The target was an Avd-like protein of a diversity-generating retroelement, possibly a single domain of the full protein. Its site was a largely helical surface on which aliphatic and aromatic side chains lay among charged and polar ones.

Target sequence: MSDIPKSKRAYSNLEAHHKALEIRRKIAVELLASFAYSEKKLEAAVQKQTQHIQDAEHRAEAAQAIRNLEEDFACWFIKRHRDRVDDLCCDIAQHLRGANTIWPTYHFEYKDRRGELNQALKCCNKLQDELQYIAESLPADKNKYMDIVLEVEALFNMIKALRQSDNRFLKHLKD

Starting sequence of the 63-residue minibinder: GLSREESADLVLSILAQFVAEGATEAARRRALRALRAIDQSDPDIRRFIRLAIRRIRELYARR

Structure prediction before any mutation:
Amino acid sequence: MSDIPKSKRAYSNLEAHHKALEIRRKIAVELLASFAYSEKKLEAAVQKQTQHIQDAEHRAEAAQAIRNLEEDFACWFIKRHRDRVDDLCCDIAQHLRGANTIWPTYHFEYKDRRGELNQALKCCNKLQDELQYIAESLPADKNKYMDIVLEVEALFNMIKALRQSDNRFLKHLKD
Amino acid sequence: GLSREESADLVLSILAQFVAEGATEAARRRALRALRAIDQSDPDIRRFIRLAIRRIRELYARR
């Protein structure tokens, strides 16, 4: 059964797990810490709502009130969704670790390991959906969100490749 | 009803109109009434409305 060294068994799972942690840090530090705001989109929304105000002083005051409201909402909105996004990132890493701890010799172990990989895939999809929702709900720089969504897609494809690679166990399983 | 985006735009227009009317007591009453009439079943819209109400009260208090 154990023809393959444990260190060799862990290599591709370790790479996927490392990628998951890298994505988690990028989201926390690069994406959500600055809200990834688009100044152009914020100012367009301000102009849209204030362009008909004839009095210049009132127009400037309304513009500032709108900016302040949008900033306050973004702070609240990001905090509300940040925990969910981080939980999804954590879940991906945990499922990958769970799969990595199982070296299957029986069909039930193979199914358990495959189950962990399937859950990691589901969490990747949920993470992409949540990031897109955040980007659509704020005056966001969508390119920055798309960059992270594409990294999650790359991780998704790595996990699919791991699942495909696990087919090698099928002909050696004991029952 | 209104989409989330349409509701958010309405909140912004109400805030802008309050300021455009000179932030008077009558403008405040009209703005608050309009904001309370918006469907608040969506928690994101509910929060946006609460923040708009707070902003209106702060601007009025500075008068």

All structures and binding effects described here were computed rather than measured. The binder's first helix lay against target residues from K48 to L69 and also reached Y133, while its third helix covered those from N68 to R80. Each variant carried one mutation and was compared with the template, the best design at that point.

The first variant changed R to L at position 47, in the third helix, where the arginine had rested against target W76. Modelled in complex with the target, it was seemingly no different as a binder, and the template was retained. The leucine kept the contact with W76 and added target F73, which suggested that a hydrocarbon surface could serve here without the positive charge.

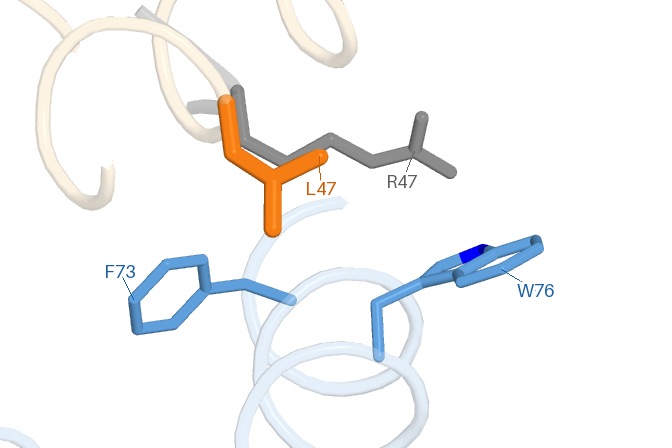
The mutation of R to L at position 47, with the old side chain in gray, the new one in orange and target F73 and W76 in blue. Dashes in these pictures mark polar contacts in a single prediction; the text follows the consensus of the predictions, so the two can differ.

The mutation of V to N at position 19 replaced a first-helix valine that nestled against target H58, E61 and A62. It was predicted to weaken binding greatly and was discarded. The binder adopted a different pose, in which the asparagine only grazed target Q132. A polar amide is costly to bury without hydrogen-bond partners, and it probably could not replace the valine's nonpolar fit.

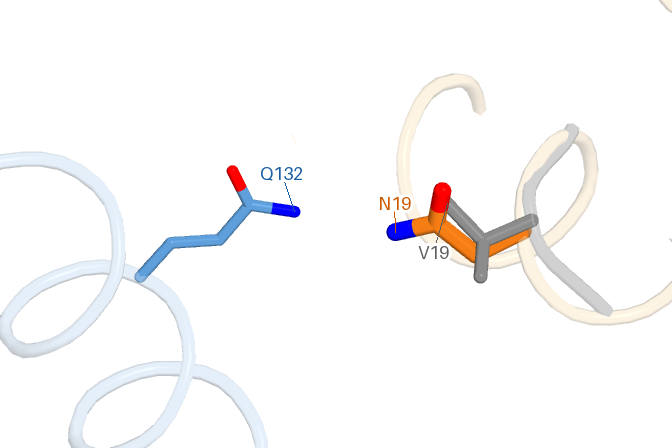
V to N at position 19, with the old binder laid onto the new pose and target Q132 shown.

At the binder's amino terminus, G to M at position 1 altered a loop residue with no lasting target contact. The mutation was predicted to be affinity-enhancing, and this variant became the template. The methionine made no persistent contact either, so the contacts did not explain the gain.

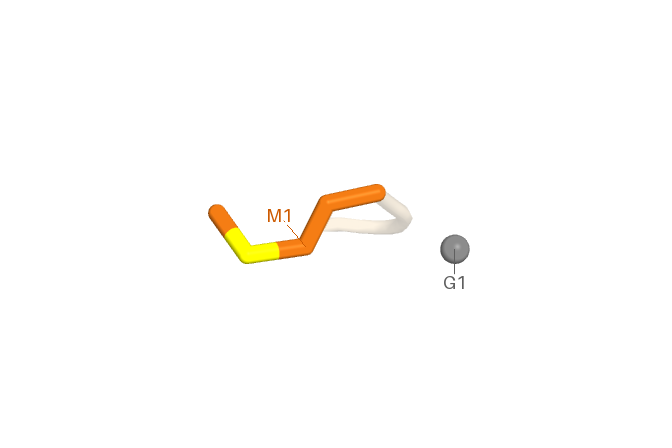
G to M at position 1, with no target residue near enough to be drawn.

The mutation of A to N at position 52 enlarged a third-helix residue that only brushed target L69. Computed against the template, the outcome was strongly negative for binding, and the alanine stayed. The pose changed, leaving the asparagine without a steady partner on the target. A small nonpolar residue may have been needed for the helix to sit closely, and asparagine's lower helix propensity may also have mattered.

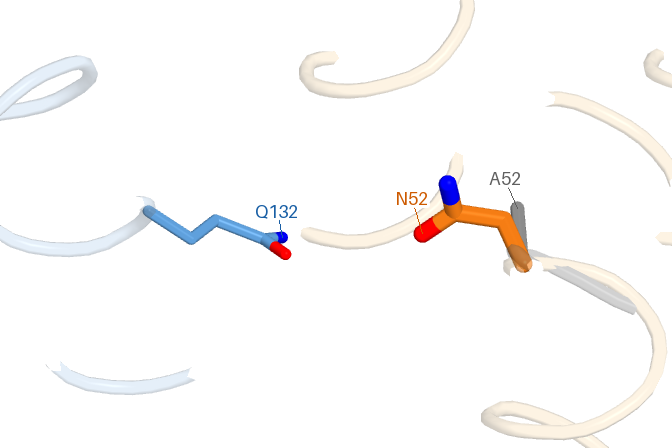
A to N at position 52, with the old binder superimposed on the new pose and target Q132 shown.

Another variant changed A to L at position 20, where the alanine touched target I53 and formed a backbone hydrogen bond with target H58. With this mutation, the modelled association seemed to hold, and the template was unchanged. The leucine met both residues only lightly, and binder V19 lost its contact with H58. This end of the interface apparently accommodated extra bulk without profiting from it.

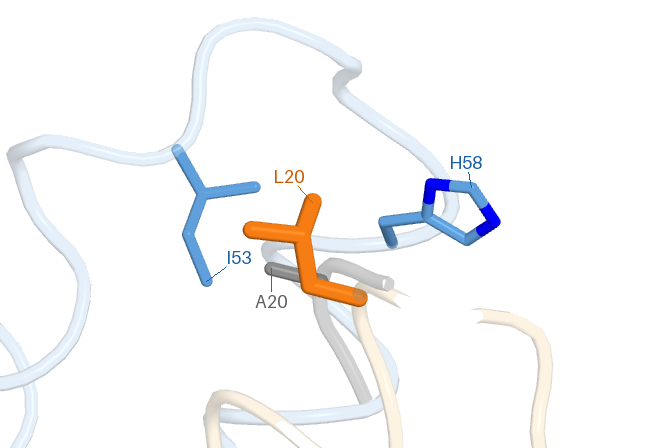
A to L at position 20, beside target I53 and H58.

The mutation of D to R at position 44 reversed a charge in the third helix. The aspartate had contacted target F73, W76 and F77, formed a salt bridge with R80, and hydrogen-bonded to H81 and Y133. The change was predicted to leave the binder about as able to bind, and it was not adopted. The arginine lay against target F73, F77 and Y133 and hydrogen-bonded to S137, while binder R4 exchanged its contact with Y133 for a hydrogen bond to the backbone of target E136. One network appeared to compensate for the other.

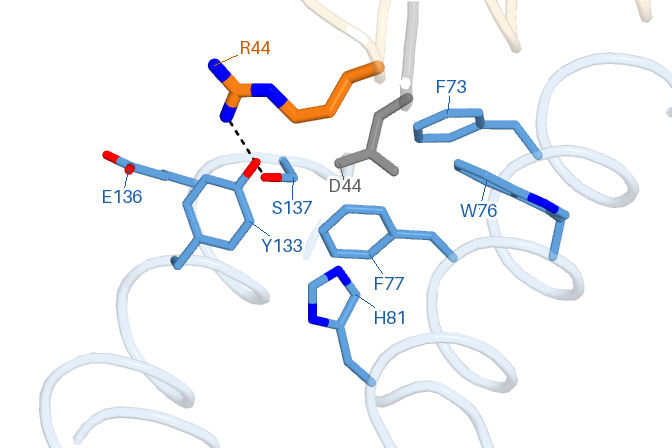
D to R at position 44, among target F73, W76, F77, H81, Y133, E136 and S137.

Further along that helix, L to R at position 51 replaced a leucine seated against target L69, D72 and F73. In the modelled complex, this variant seemed neither a stronger nor a weaker binder, so the leucine remained. The arginine formed a salt bridge with D72 as binder R55 lost its own, suggesting that the charge pair had been transferred rather than added.

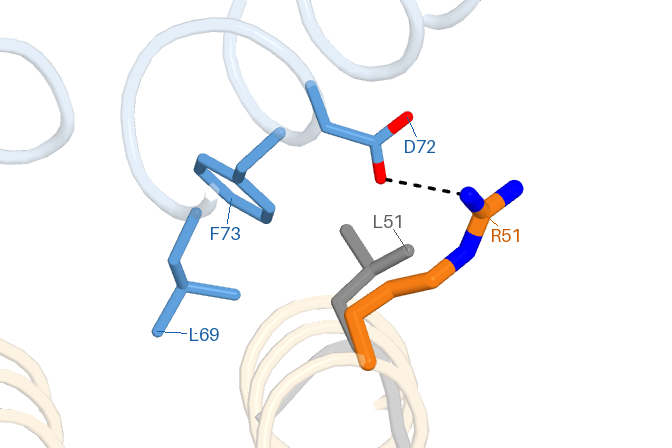
L to R at position 51, with target L69, D72 and F73.

The mutation of S to Y at position 13 placed an aromatic ring where the template's serine had made glancing contact with target Q49. It was predicted to weaken binding and was set aside. The tyrosine leaned on target H52, and binder Q17 gained a hydrogen bond to the same histidine. These added contacts did not account for the loss, although the ring may have been awkward to accommodate.

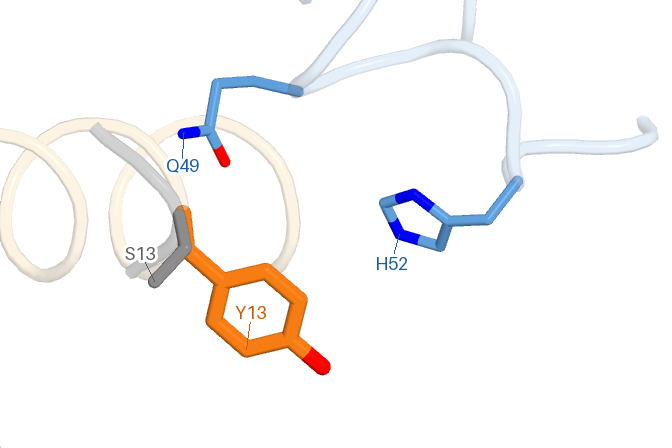
S to Y at position 13, near target Q49 and H52.

The mutation of L to I at position 51 substituted an isomer for the leucine that met target L69, D72 and F73. It was computed to be affinity-reducing and was not kept. The isoleucine reached the same residues, while binder D44 lost contact with target W76 and binder R4 gained a hydrogen bond to target Y133. Since arginine had been tolerated here, the likely difficulty was branching next to the backbone, which constrains the side chain and suits a helix less well.

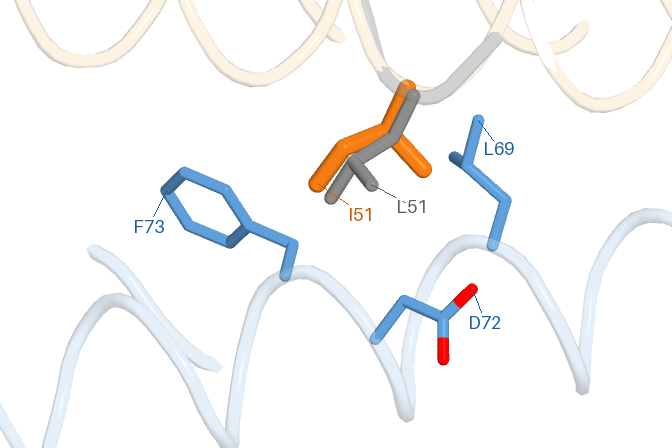
L to I at position 51, with target L69, D72 and F73.

Changing F to M at position 48 removed a ring that spanned target L69, E70 and F73. Relative to the template, the computed outcome was negative for binding, and the phenylalanine was retained. The methionine kept only F73, and binder R55 lost its salt bridge with target D72. New contacts, from binder R47 to F73 and from binder R63 to target E61, apparently could not make up for the ring's broad, rigid surface.

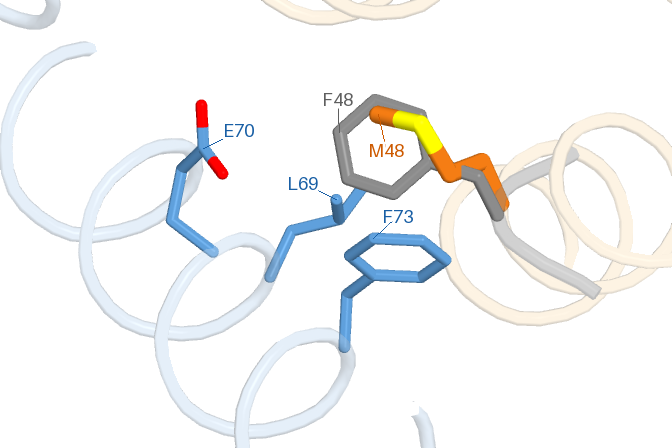
F to M at position 48, facing target L69, E70 and F73.

In the first helix, A to K at position 8 lengthened a residue that had no regular contact with the target. With this mutation, the predicted association seemed to improve, and the variant, which also carried M1, became the template. The lysine formed a salt bridge with target E70, lay along F73 and hydrogen-bonded to the backbone of S137. It probably bridged a gap that alanine could not, offering its methylene groups to the ring and its charged tip to the polar partners.

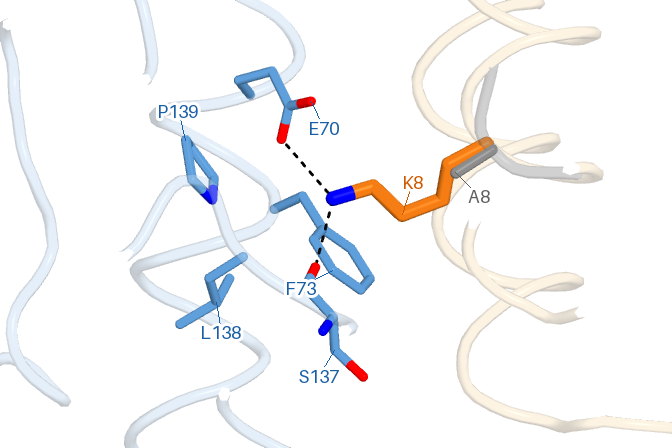
A to K at position 8, with target E70, F73, S137, L138 and P139.

The mutation of A to G at position 20 removed the methyl group that touched target I53, next to the backbone hydrogen bond with target H58. The variant was predicted to be about as able to bind as the template, which was kept. The hydrogen bond survived, although the I53 contact disappeared and binder L12 lost touch with target L69. Together with the leucine variant, this implied that the side chain at position 20 contributed little.

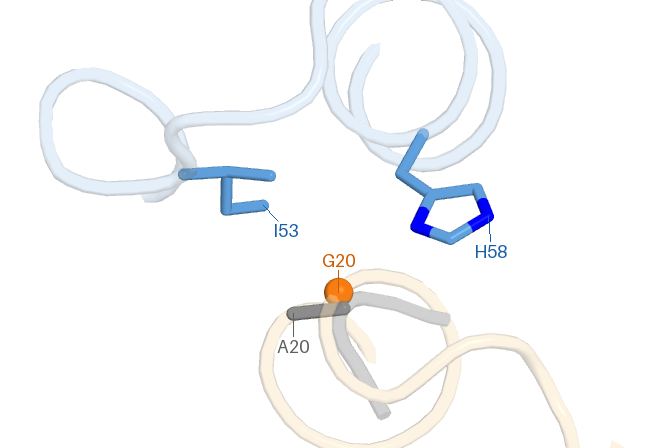
A to G at position 20, beside target I53 and H58.

The mutation of R to H at position 55 replaced an arginine that contacted target N68 and formed a salt bridge with D72. Modelled with the target, the variant was seemingly an equivalent binder and was not carried forward. The histidine touched N68 and L69 and hydrogen-bonded to D72. Target L69 gained contact with binder A52 but lost it with L12 and L51, and binder D44 parted from target F73. These rearrangements appeared roughly to cancel.

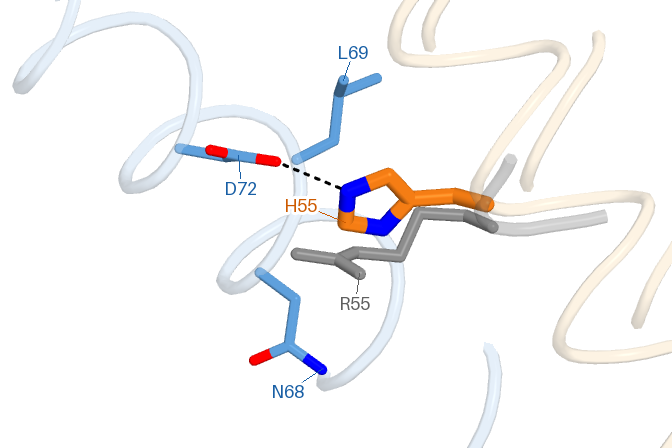
R to H at position 55, with target N68, L69 and D72.

Changing R to F at position 47 introduced a ring where the arginine had lain against target W76. This mutation was predicted to leave binding much as it was, and the template stood. The phenylalanine also met W76, while binder L15 lost contact with target L69. Arginine, leucine and phenylalanine thus seemed to offer the tryptophan comparably useful surfaces.

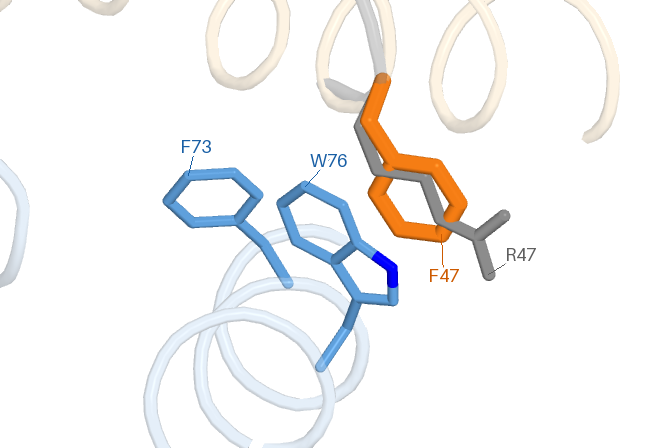
R to F at position 47, near target F73 and W76.

The mutation of R to Y at position 55 again removed the arginine that adjoined target N68 and paired with D72. It was computed to be affinity-neutral and was not adopted. The tyrosine covered target N68, L69 and D72 and hydrogen-bonded to D72, while binder R47 reached target F73. The wider contact may have offset the lost charge pair.

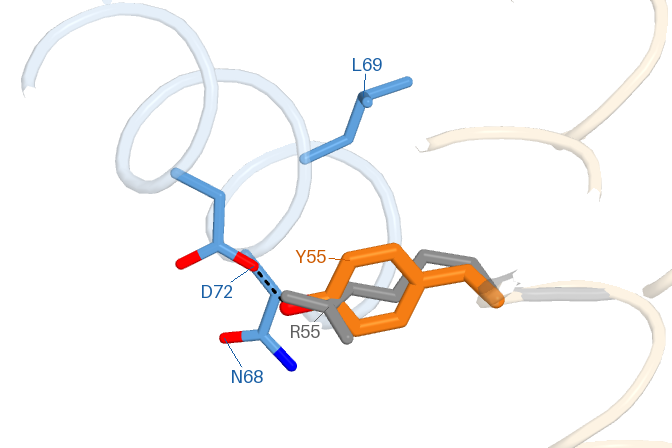
R to Y at position 55, with target N68, L69 and D72.

The mutation of R to Q at position 55 put a shorter, neutral side chain in place of the same partner of target N68 and D72. The binder was expected to remain about as able to bind, and the arginine was kept. The glutamine only skimmed target A65, N68 and L69, while binder R47 gained target F73 and binder L15 lost L69. Because even this light contact sufficed, the simplest reading of all the variants here was that the bond from position 55 to D72 was dispensable.

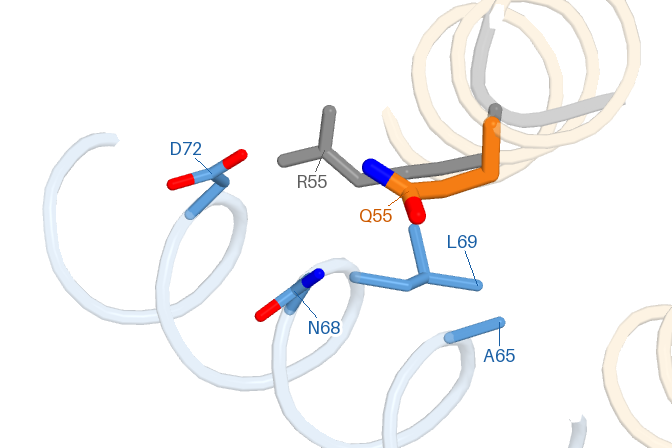
R to Q at position 55, with target A65, N68, L69 and D72.

The best design overall combined G to M at position 1 with A to K at position 8. It was predicted to be a far better binder than the starting design, and its interface was modelled with confidence.

Final sequence: MLSREESKDLVLSILAQFVAEGATEAARRRALRALRAIDQSDPDIRRFIRLAIRRIRELYARR

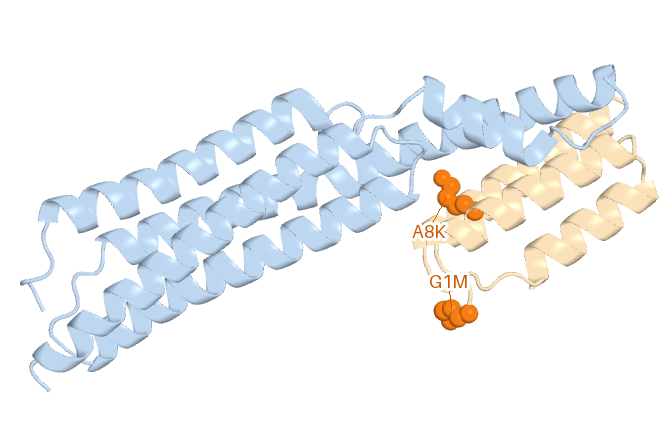
The whole final complex, with the target in pale blue, the binder in pale orange and the mutated side chains, M1 and K8, as orange spheres.

Taken together, the predictions favored a binder that laid two helices over the target's nonpolar surface and met the charges beside it. The best-supported features were a compact nonpolar side chain at position 19 against target H58, E61 and A62, an aromatic ring at position 48 across L69, E70 and F73, and a lysine at position 8 reaching E70, F73 and S137. Alanine was preferred to asparagine at position 52, leucine or arginine to isoleucine at position 51, and methionine to glycine at position 1, the last for no evident structural reason. Binder L12 and L15 covered target I66 and L69, and binder D9 paired with target K48, but these positions were not varied. Binder positions 20, 44, 47 and 55 accepted the alternatives tried without predicted benefit, so new contacts alone were a poor guide to improvement. The changes to avoid, according to the predictions, were asparagine at position 19 or 52 above all, followed by tyrosine at position 13, isoleucine at position 51 and methionine in place of the ring at position 48.